Mutating a minibinder against the mRNA interferase HigB

The target is HigB from Piscirickettsia salmonis: MNMNSLLSVALQMTEGVTAWYSDTKKAEWNAPQDIKNVYANASFVANNRIVFNLGDNKYRLITAINYDYKIVYVKFIGTHAQYDKVDAATVELRR

The starting binder is: MSELERALRRARRAARRARRAGGEEAEEEVEEALEEALEYVEDDEDLTLIQFAYALAQAGMIDDPFEEIMDFLLERVA

This is the structural model for those sequences.
């Protein structure tokens, strides 16, 4: 099993999530403008966090990116309604 | 088997129980197992995928996308 299987899983959610993961895997994101070139509608917030609108605006994906090490941290995924209840700059996965 | 593999298998079993029968206990076990997986993970791509699975679980989304992520991770670490 490989990345093609993961893309199949993401398609069960939305095409937007699938495209995001594929782009992230291929990405050479060195700075925020590299992301903005691909995702013009991404929102940049404090603490190197980026909010992606996925699935025809049905889902919000919040990440934190370390540009030096090329690491993508997932901080949140949820519906638009769930997103309205969190602070994108500070939300963490743990309690 | 590694501690990471053990934690991921625990998460997948708990997720299957939650999908089949529901229940707050099974959902809590998914999250606990993924917290353990985060303690042992060393590979950056595995970290991103485990965090994705953990975020899905916290959102109550432990359906087919979650299962496929678990299967993919287990093939990588086994």
């Amino acid at each position: 099993m490989n990345m093609n299987s993961l893309l199949s899983v993401a398609l069960q959610m939305t095409e937007g999530v699938t495209a995001w993961y594929s782009d992230t895997k291929k990405a050479e994101w060195n700075a925020p403008q590299d992301i903005k070139n691909v995702y013009a509608n991404a929102s940049f917030v404090a603490n190197n966090r980026i909010v992606f609108n996925l699935g025809d605006n049905k889902y919000r994906l919040i990440t934190a990116i370390n540009y030096d090490y090329k690491i993508v941290y997932v901080k949140f995924i949820g519906t638009h309604a769930q997103y309205d209840k969190v602070d994108a700059a500070t939300v963490e996965l743990r309690r | 088997m590694s501690e990471l593999e053990r934690a991921l298998r625990r998460a997948r079993r708990a997720a299957r129980r939650a999908r089949r029968a529901g229940g707050e206990e099974a959902e809590e076990e998914v999250e606990e197992a993924l917290e353990e997986a985060l303690e042992y993970v060393e590979d950056d791509e595995d970290l991103t995928l485990i965090q994705f699975a953990y975020a899905l679980a916290q959102a109550g989304m432990i359906d087919d996308p979650f299962e496929e992520i678990m299967d993919f991770l287990l093939e990588r670490v086994a």

All structures and outcomes here are computed, and none has been checked by experiment.

The first trial, A55D, comes out far behind in the prediction. The binder's Ala55, on helix 3, rests against the target's Phe76 and Ile77, and with aspartate there is no reliable pose. A charge probably sits badly against these hydrophobic neighbours, and room may be short too.

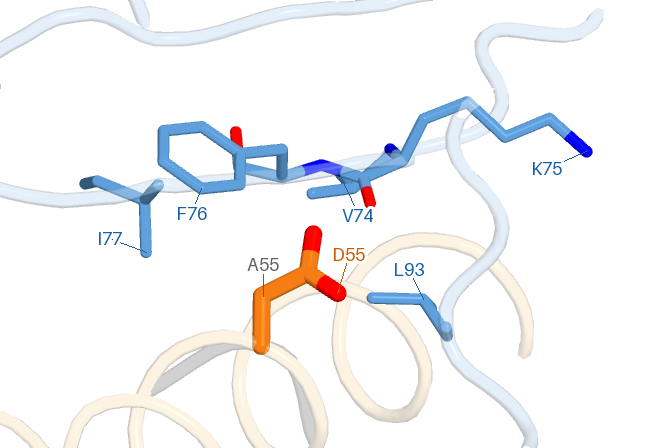
A55D overlaid on the parent pose near the target's Phe76 and Ile77, with the old side chain gray, the new one orange and target residues blue, as in all close-ups. These views use one predicted model apiece and draw its polar contacts as dashes; the text goes by what most predictions agree on, which may be fewer bonds.

E68Y also lands far behind. Glu68, on binder helix 4, leans on the target's Val9. A tyrosine ring might seem a good partner for valine, yet the complex becomes uncertain, and the contacts do not say why.

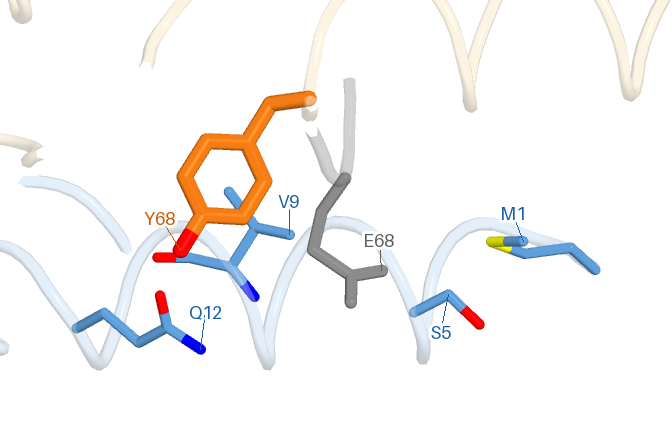
E68Y overlaid on the parent pose near the target's Val9 and Gln12.

Combining T48I+P65N+E68V puts the design far behind, without a credible placement. In the parent sequence, the binder's Thr48 lies against the target's Val72 and hydrogen-bonds to its backbone, while Pro65 meets target Gln12 and Met13. Isoleucine lacks the hydroxyl for that bond, but any of the three mutations could be responsible.

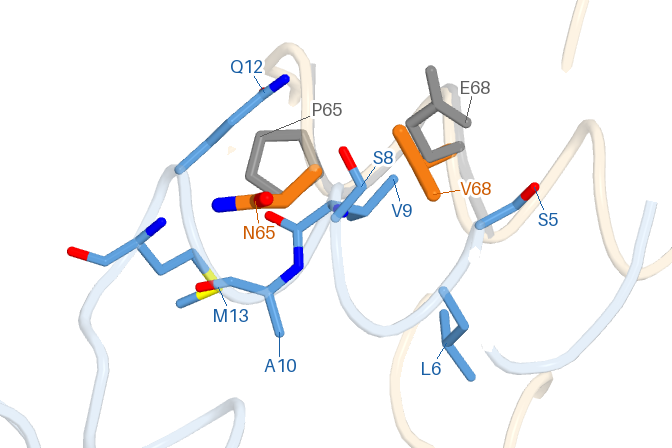
P65N and E68V overlaid on the parent pose near the target's Val9, Gln12 and Met13.

With Q51L, the prediction falls far behind. The binder's Gln51 nestles against the target's Tyr73, Val74 and Leu93 and hydrogen-bonds to the Val74 backbone. Leucine keeps roughly the bulk but drops the amide, and no dependable pose emerges, suggesting that the polar tip matters.

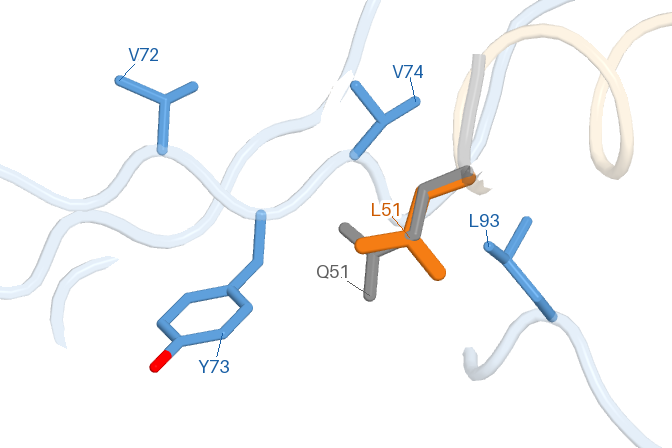
Q51L overlaid on the parent pose near the target's Tyr73, Val74 and Leu93.

M61F+D71E+E75R comes out about level. Met61, in a binder loop, rests on the target's Tyr59, whereas phenylalanine only grazes Tyr59, Gly78, Thr79 and Gln82. Binder position 71 has no lasting contact either way, and Arg75 gives up the contact Glu75 made with target Met1. The pose shifts, parting binder Ala55 from target Ile77 and binder Phe72 from target Met1 and Met3. The parent sequence is kept.

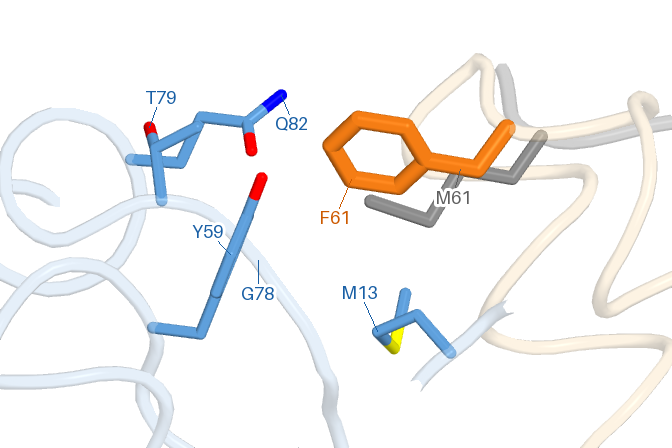
M61F beside the target's Tyr59, Gly78, Thr79 and Gln82.

The trial of L47W+A59E+E68R ends far behind and yields no trustworthy complex. The binder's Leu47 sits on the target's Tyr73, Ala59 just brushes target Ile77 and Gln82, and Glu68 meets target Val9. All three replacements are larger, so crowding is plausible, though it cannot be pinned on any one.

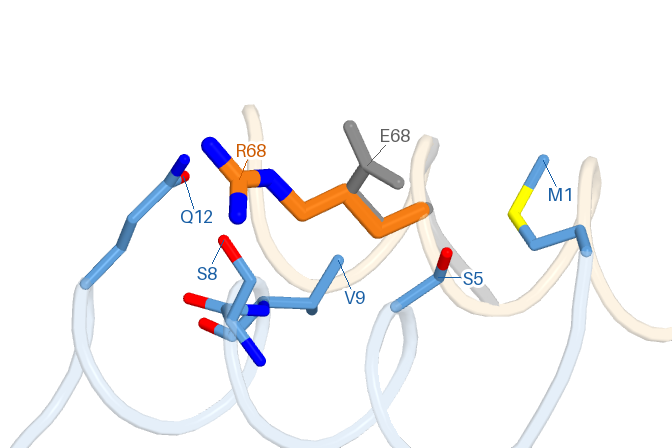
E68R overlaid on the parent pose near the target's Val9 and Gln12.

F52Y comes out behind. The binder's Phe52 lies against the target's Val17 and Ile77, and tyrosine keeps only Ile77. Binder Ala55 also loses target Phe76, and binder Glu75 loses target Met1. The added hydroxyl is probably unwelcome in such a nonpolar spot.

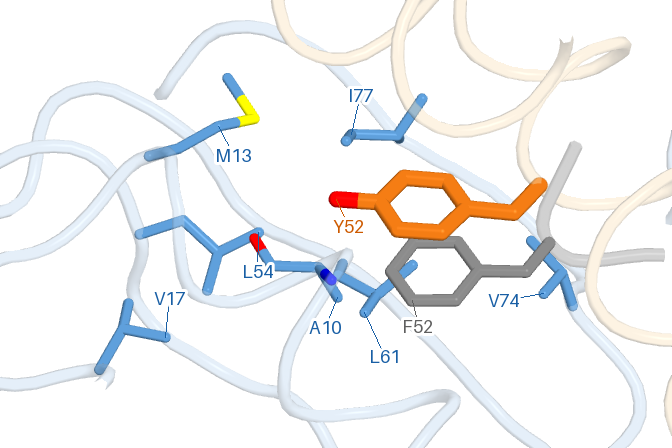
F52Y among the target's Val17, Leu61, Val74 and Ile77.

T48W drops far behind, with the binder's placement left uncertain. Tryptophan replaces the small hydroxyl-bearing side chain that bonds to the target's Val72 backbone. Both the missing hydroxyl and the large ring could count against it.

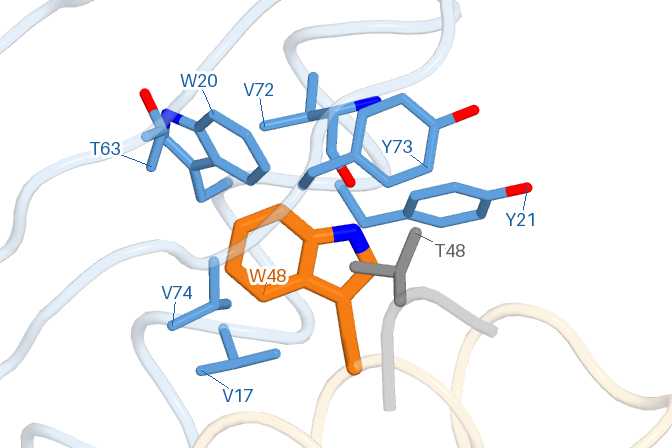
T48W near the target's Trp20, Tyr21 and Val72.

For E35D+A55L+D71T, the prediction is again far behind, and no firm pose is found. In the parent sequence, Glu35 on binder helix 2 only skims the target's Arg94, and Asp71 makes no stable contact. That makes leucine at 55, against target Phe76 and Ile77, the natural suspect. Taken with A55D, it suggests a tight space, though this trial does not isolate it.

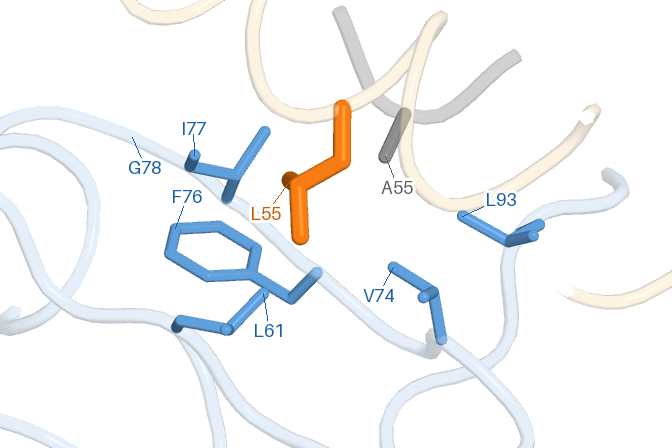
A55L overlaid on the parent pose near the target's Phe76 and Ile77.

Q51K comes out far behind, with no convincing pose. Lysine can donate hydrogen bonds, but it is longer than glutamine, charged and unable to accept them. As with leucine, the likely problem is losing an amide that fits the target's Val74 backbone.

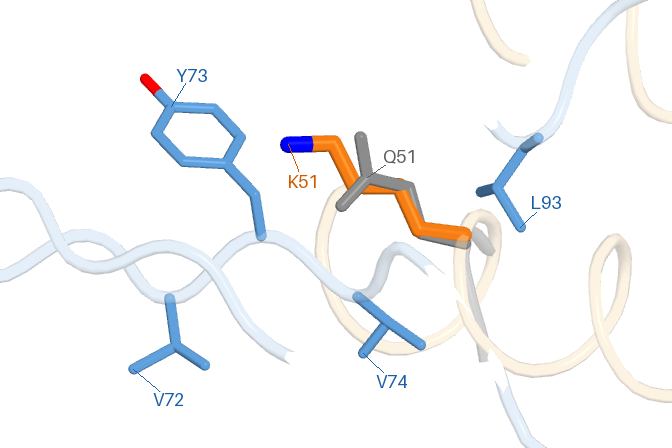
Q51K overlaid on the parent pose near the target's Tyr73, Val74 and Leu93.

T48V+F52Y+Q58M trails far behind and has no reliable placement. Valine mimics threonine's shape without the hydroxyl that reaches the target's Val72, and methionine replaces the binder's Gln58 against target Leu93. F52Y already costs something alone, so this is no clean test of the hydroxyl.

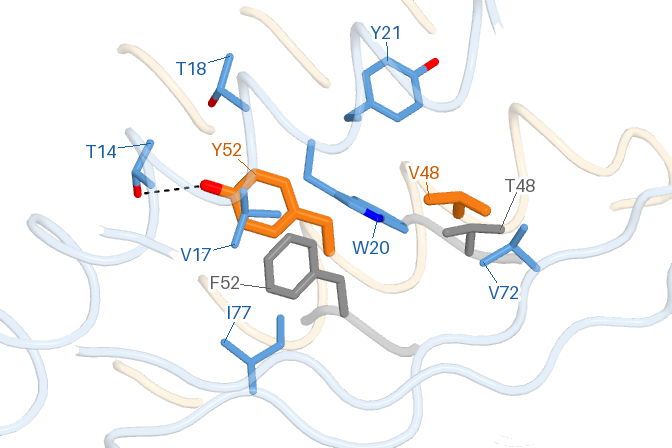
F52Y and T48V near the target's Val17, Trp20, Val72 and Ile77.

A59S comes out far ahead in the prediction. Where the binder's Ala59 merely brushed the target's Ile77 and Gln82, serine hydrogen-bonds to the Ile77 backbone, and its own backbone bonds to Gln82. Binder Phe52 gains target Val74, while binder Ala55 lets go of Ile77. A hydroxyl seems to supply a polar anchor with little added bulk. This becomes the parent sequence, and several other contacts differ in its model.

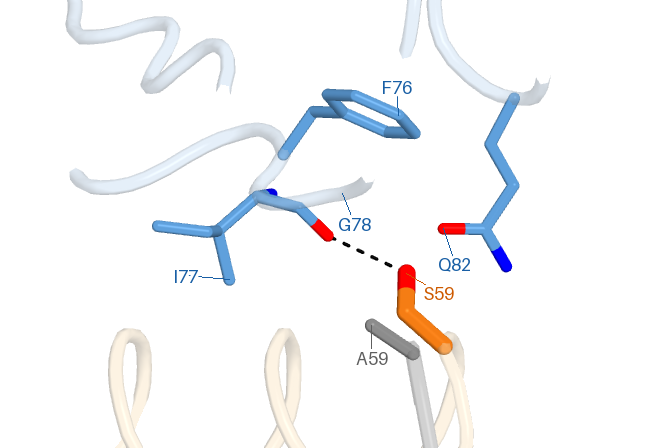
A59S beside the target's Ile77, Gly78 and Gln82.

Against this new parent sequence, E45F falls far behind. The binder's Glu45 now rests on the target's Met1 and hydrogen-bonds to its backbone. Phenylalanine instead meets target Tyr21 and Thr24, and the pose shifts. The new packing apparently does not make up for removing a polar side chain.

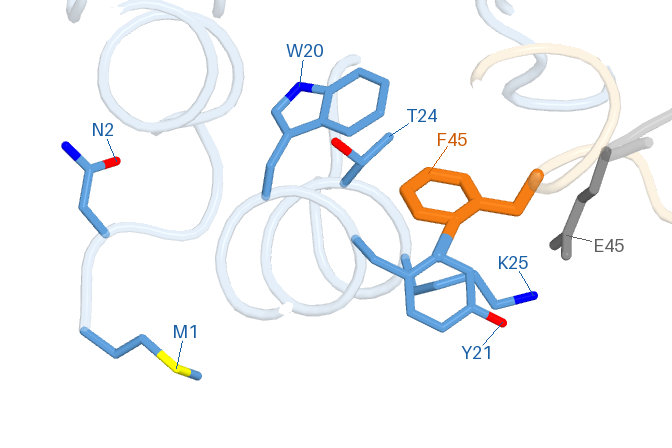
E45F near the target's Met1, Tyr21 and Thr24.

E45V finishes far behind too, this time without a dependable pose. Valine cannot reproduce the bond to the target's Met1 either. With both a small and a large hydrophobe faring poorly, polarity looks more important here than size.

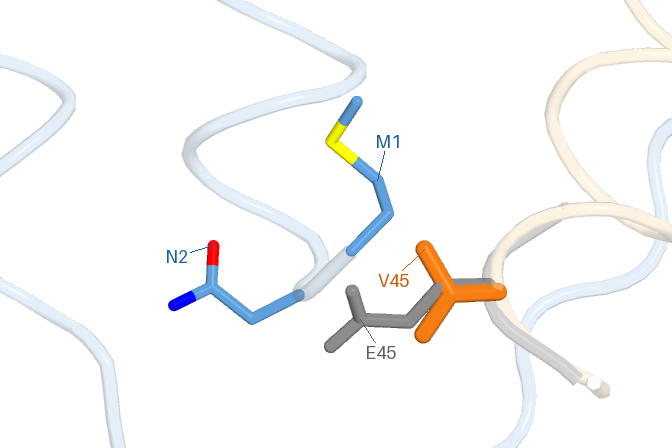
E45V overlaid on the parent pose near the target's Met1 and Asn2.

Q51Y leaves the design far behind and the complex uncertain. Tyrosine has a hydroxyl, but on a rigid ring that probably cannot present it to the target's Val74 backbone. Like leucine and lysine, it fails to stand in for glutamine.

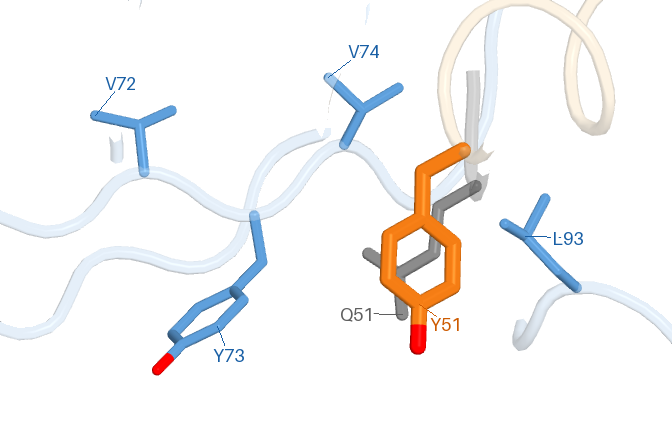
Q51Y near the target's Tyr73, Val74 and Leu93.

F52A+S59M+E68R comes out far behind. The binder's Phe52 contacts the target's Leu6, Ala10, Val74 and Ile77, while alanine hardly reaches the last two. Met59 lies against target Phe76 and Gln82 but loses serine's hydrogen bonds, and binder position 68 has no lasting contact before or after. As the pose shifts, binder Ala55 regains target Ile77 and binder Met61 leaves target Gly78. Losing the ring and losing the hydroxyl could both contribute.

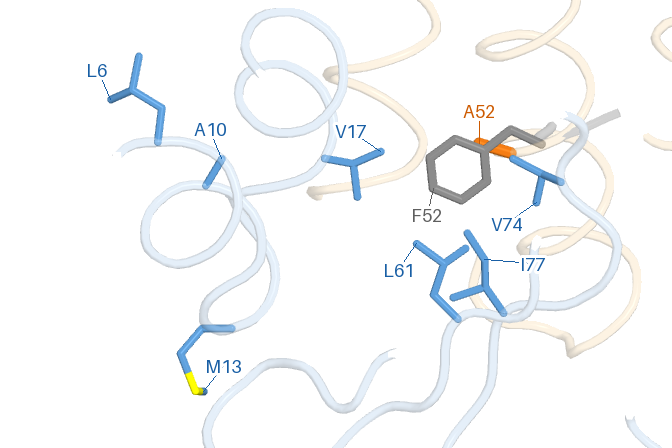
F52A among the target's Leu6, Ala10, Val74 and Ile77.

With F52Q+Q58W+M61V, the design is far behind and has no credible pose. Glutamine puts a polar group in the hydrophobic site of binder Phe52. Tryptophan removes the Gln58 amide, now bonded to the target's Arg94 backbone, and valine shortens the Met61 side chain that spans target Met13, Tyr59, Ile77 and Gly78. Their separate costs are unknown.

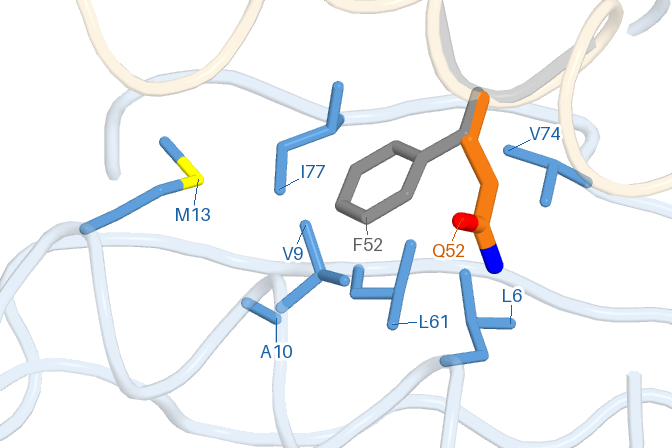
F52Q overlaid on the parent pose near the target's Leu6, Ala10, Val74 and Ile77.

A21E+E35D+I50V comes out ahead and is carried forward. The binder's Glu35 only rested against the target's Arg95, whereas the shorter aspartate forms a salt bridge with it. Binder positions 21 and 50 have no stable target contact before or after. Elsewhere, binder Leu38, Thr48 and Glu68 pick up target Arg95, Trp20 and Thr14 respectively, while binder Tyr54 stops packing against target Arg94. The salt bridge is an appealing explanation, but the three mutations are not separated.

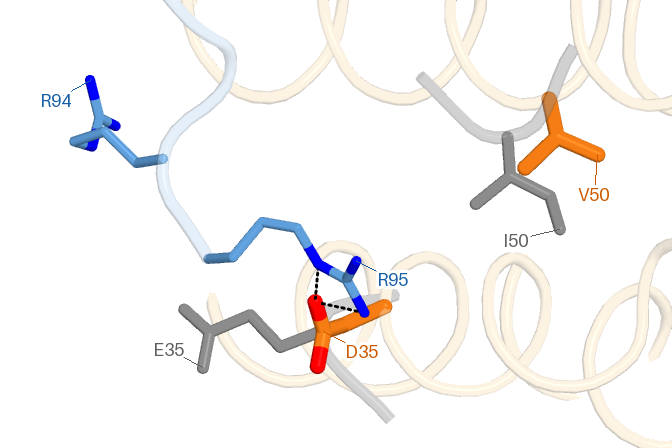
E35D and I50V with the target's Arg94 and Arg95.

The best design overall carries A21E+E35D+I50V+A59S and comes out far ahead of the start, with a confidently predicted interface: MSELERALRRARRAARRARREGGEEAEEEVEEALDEALEYVEDDEDLTLVQFAYALAQSGMIDDPFEEIMDFLLERVA

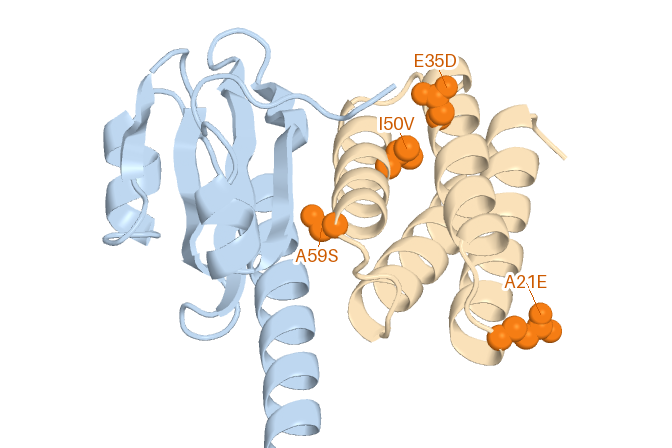
The final complex, with the target pale blue, the binder pale orange and the side chains that differ from the start as orange spheres.

For this target, the predictions favor a helix that combines hydrophobic packing with hydrogen bonds to HigB's backbone. On binder helix 3, that means Thr48 bonding to the target's Val72, Gln51 to Val74 and Ser59 to Ile77. Serine at 59 is the only gain traced to a single mutation, and every substitute tried for Gln51 falls far behind. Among these anchors, the binder does best with phenylalanine at 52, against target Val17, Trp20, Leu61, Val74 and Ile77, and a small alanine at 55, against target Phe76.

Around that core, the final model pairs binder Glu31 and Asp35 with the target's Arg94 and Arg95, and binder Tyr54 and Gln58 bond to the Arg94 backbone. Acidic side chains therefore look suitable there, though none is tested alone. Glutamate is favored at binder position 45, which ends up against target Lys25, although its partner varies between models.

The predictions argue against removing the hydrogen-bonding groups at binder positions 48, 51 and 59, adding polarity at 52, placing charge or probably bulk at 55, and using hydrophobes at 45 or tyrosine at 68.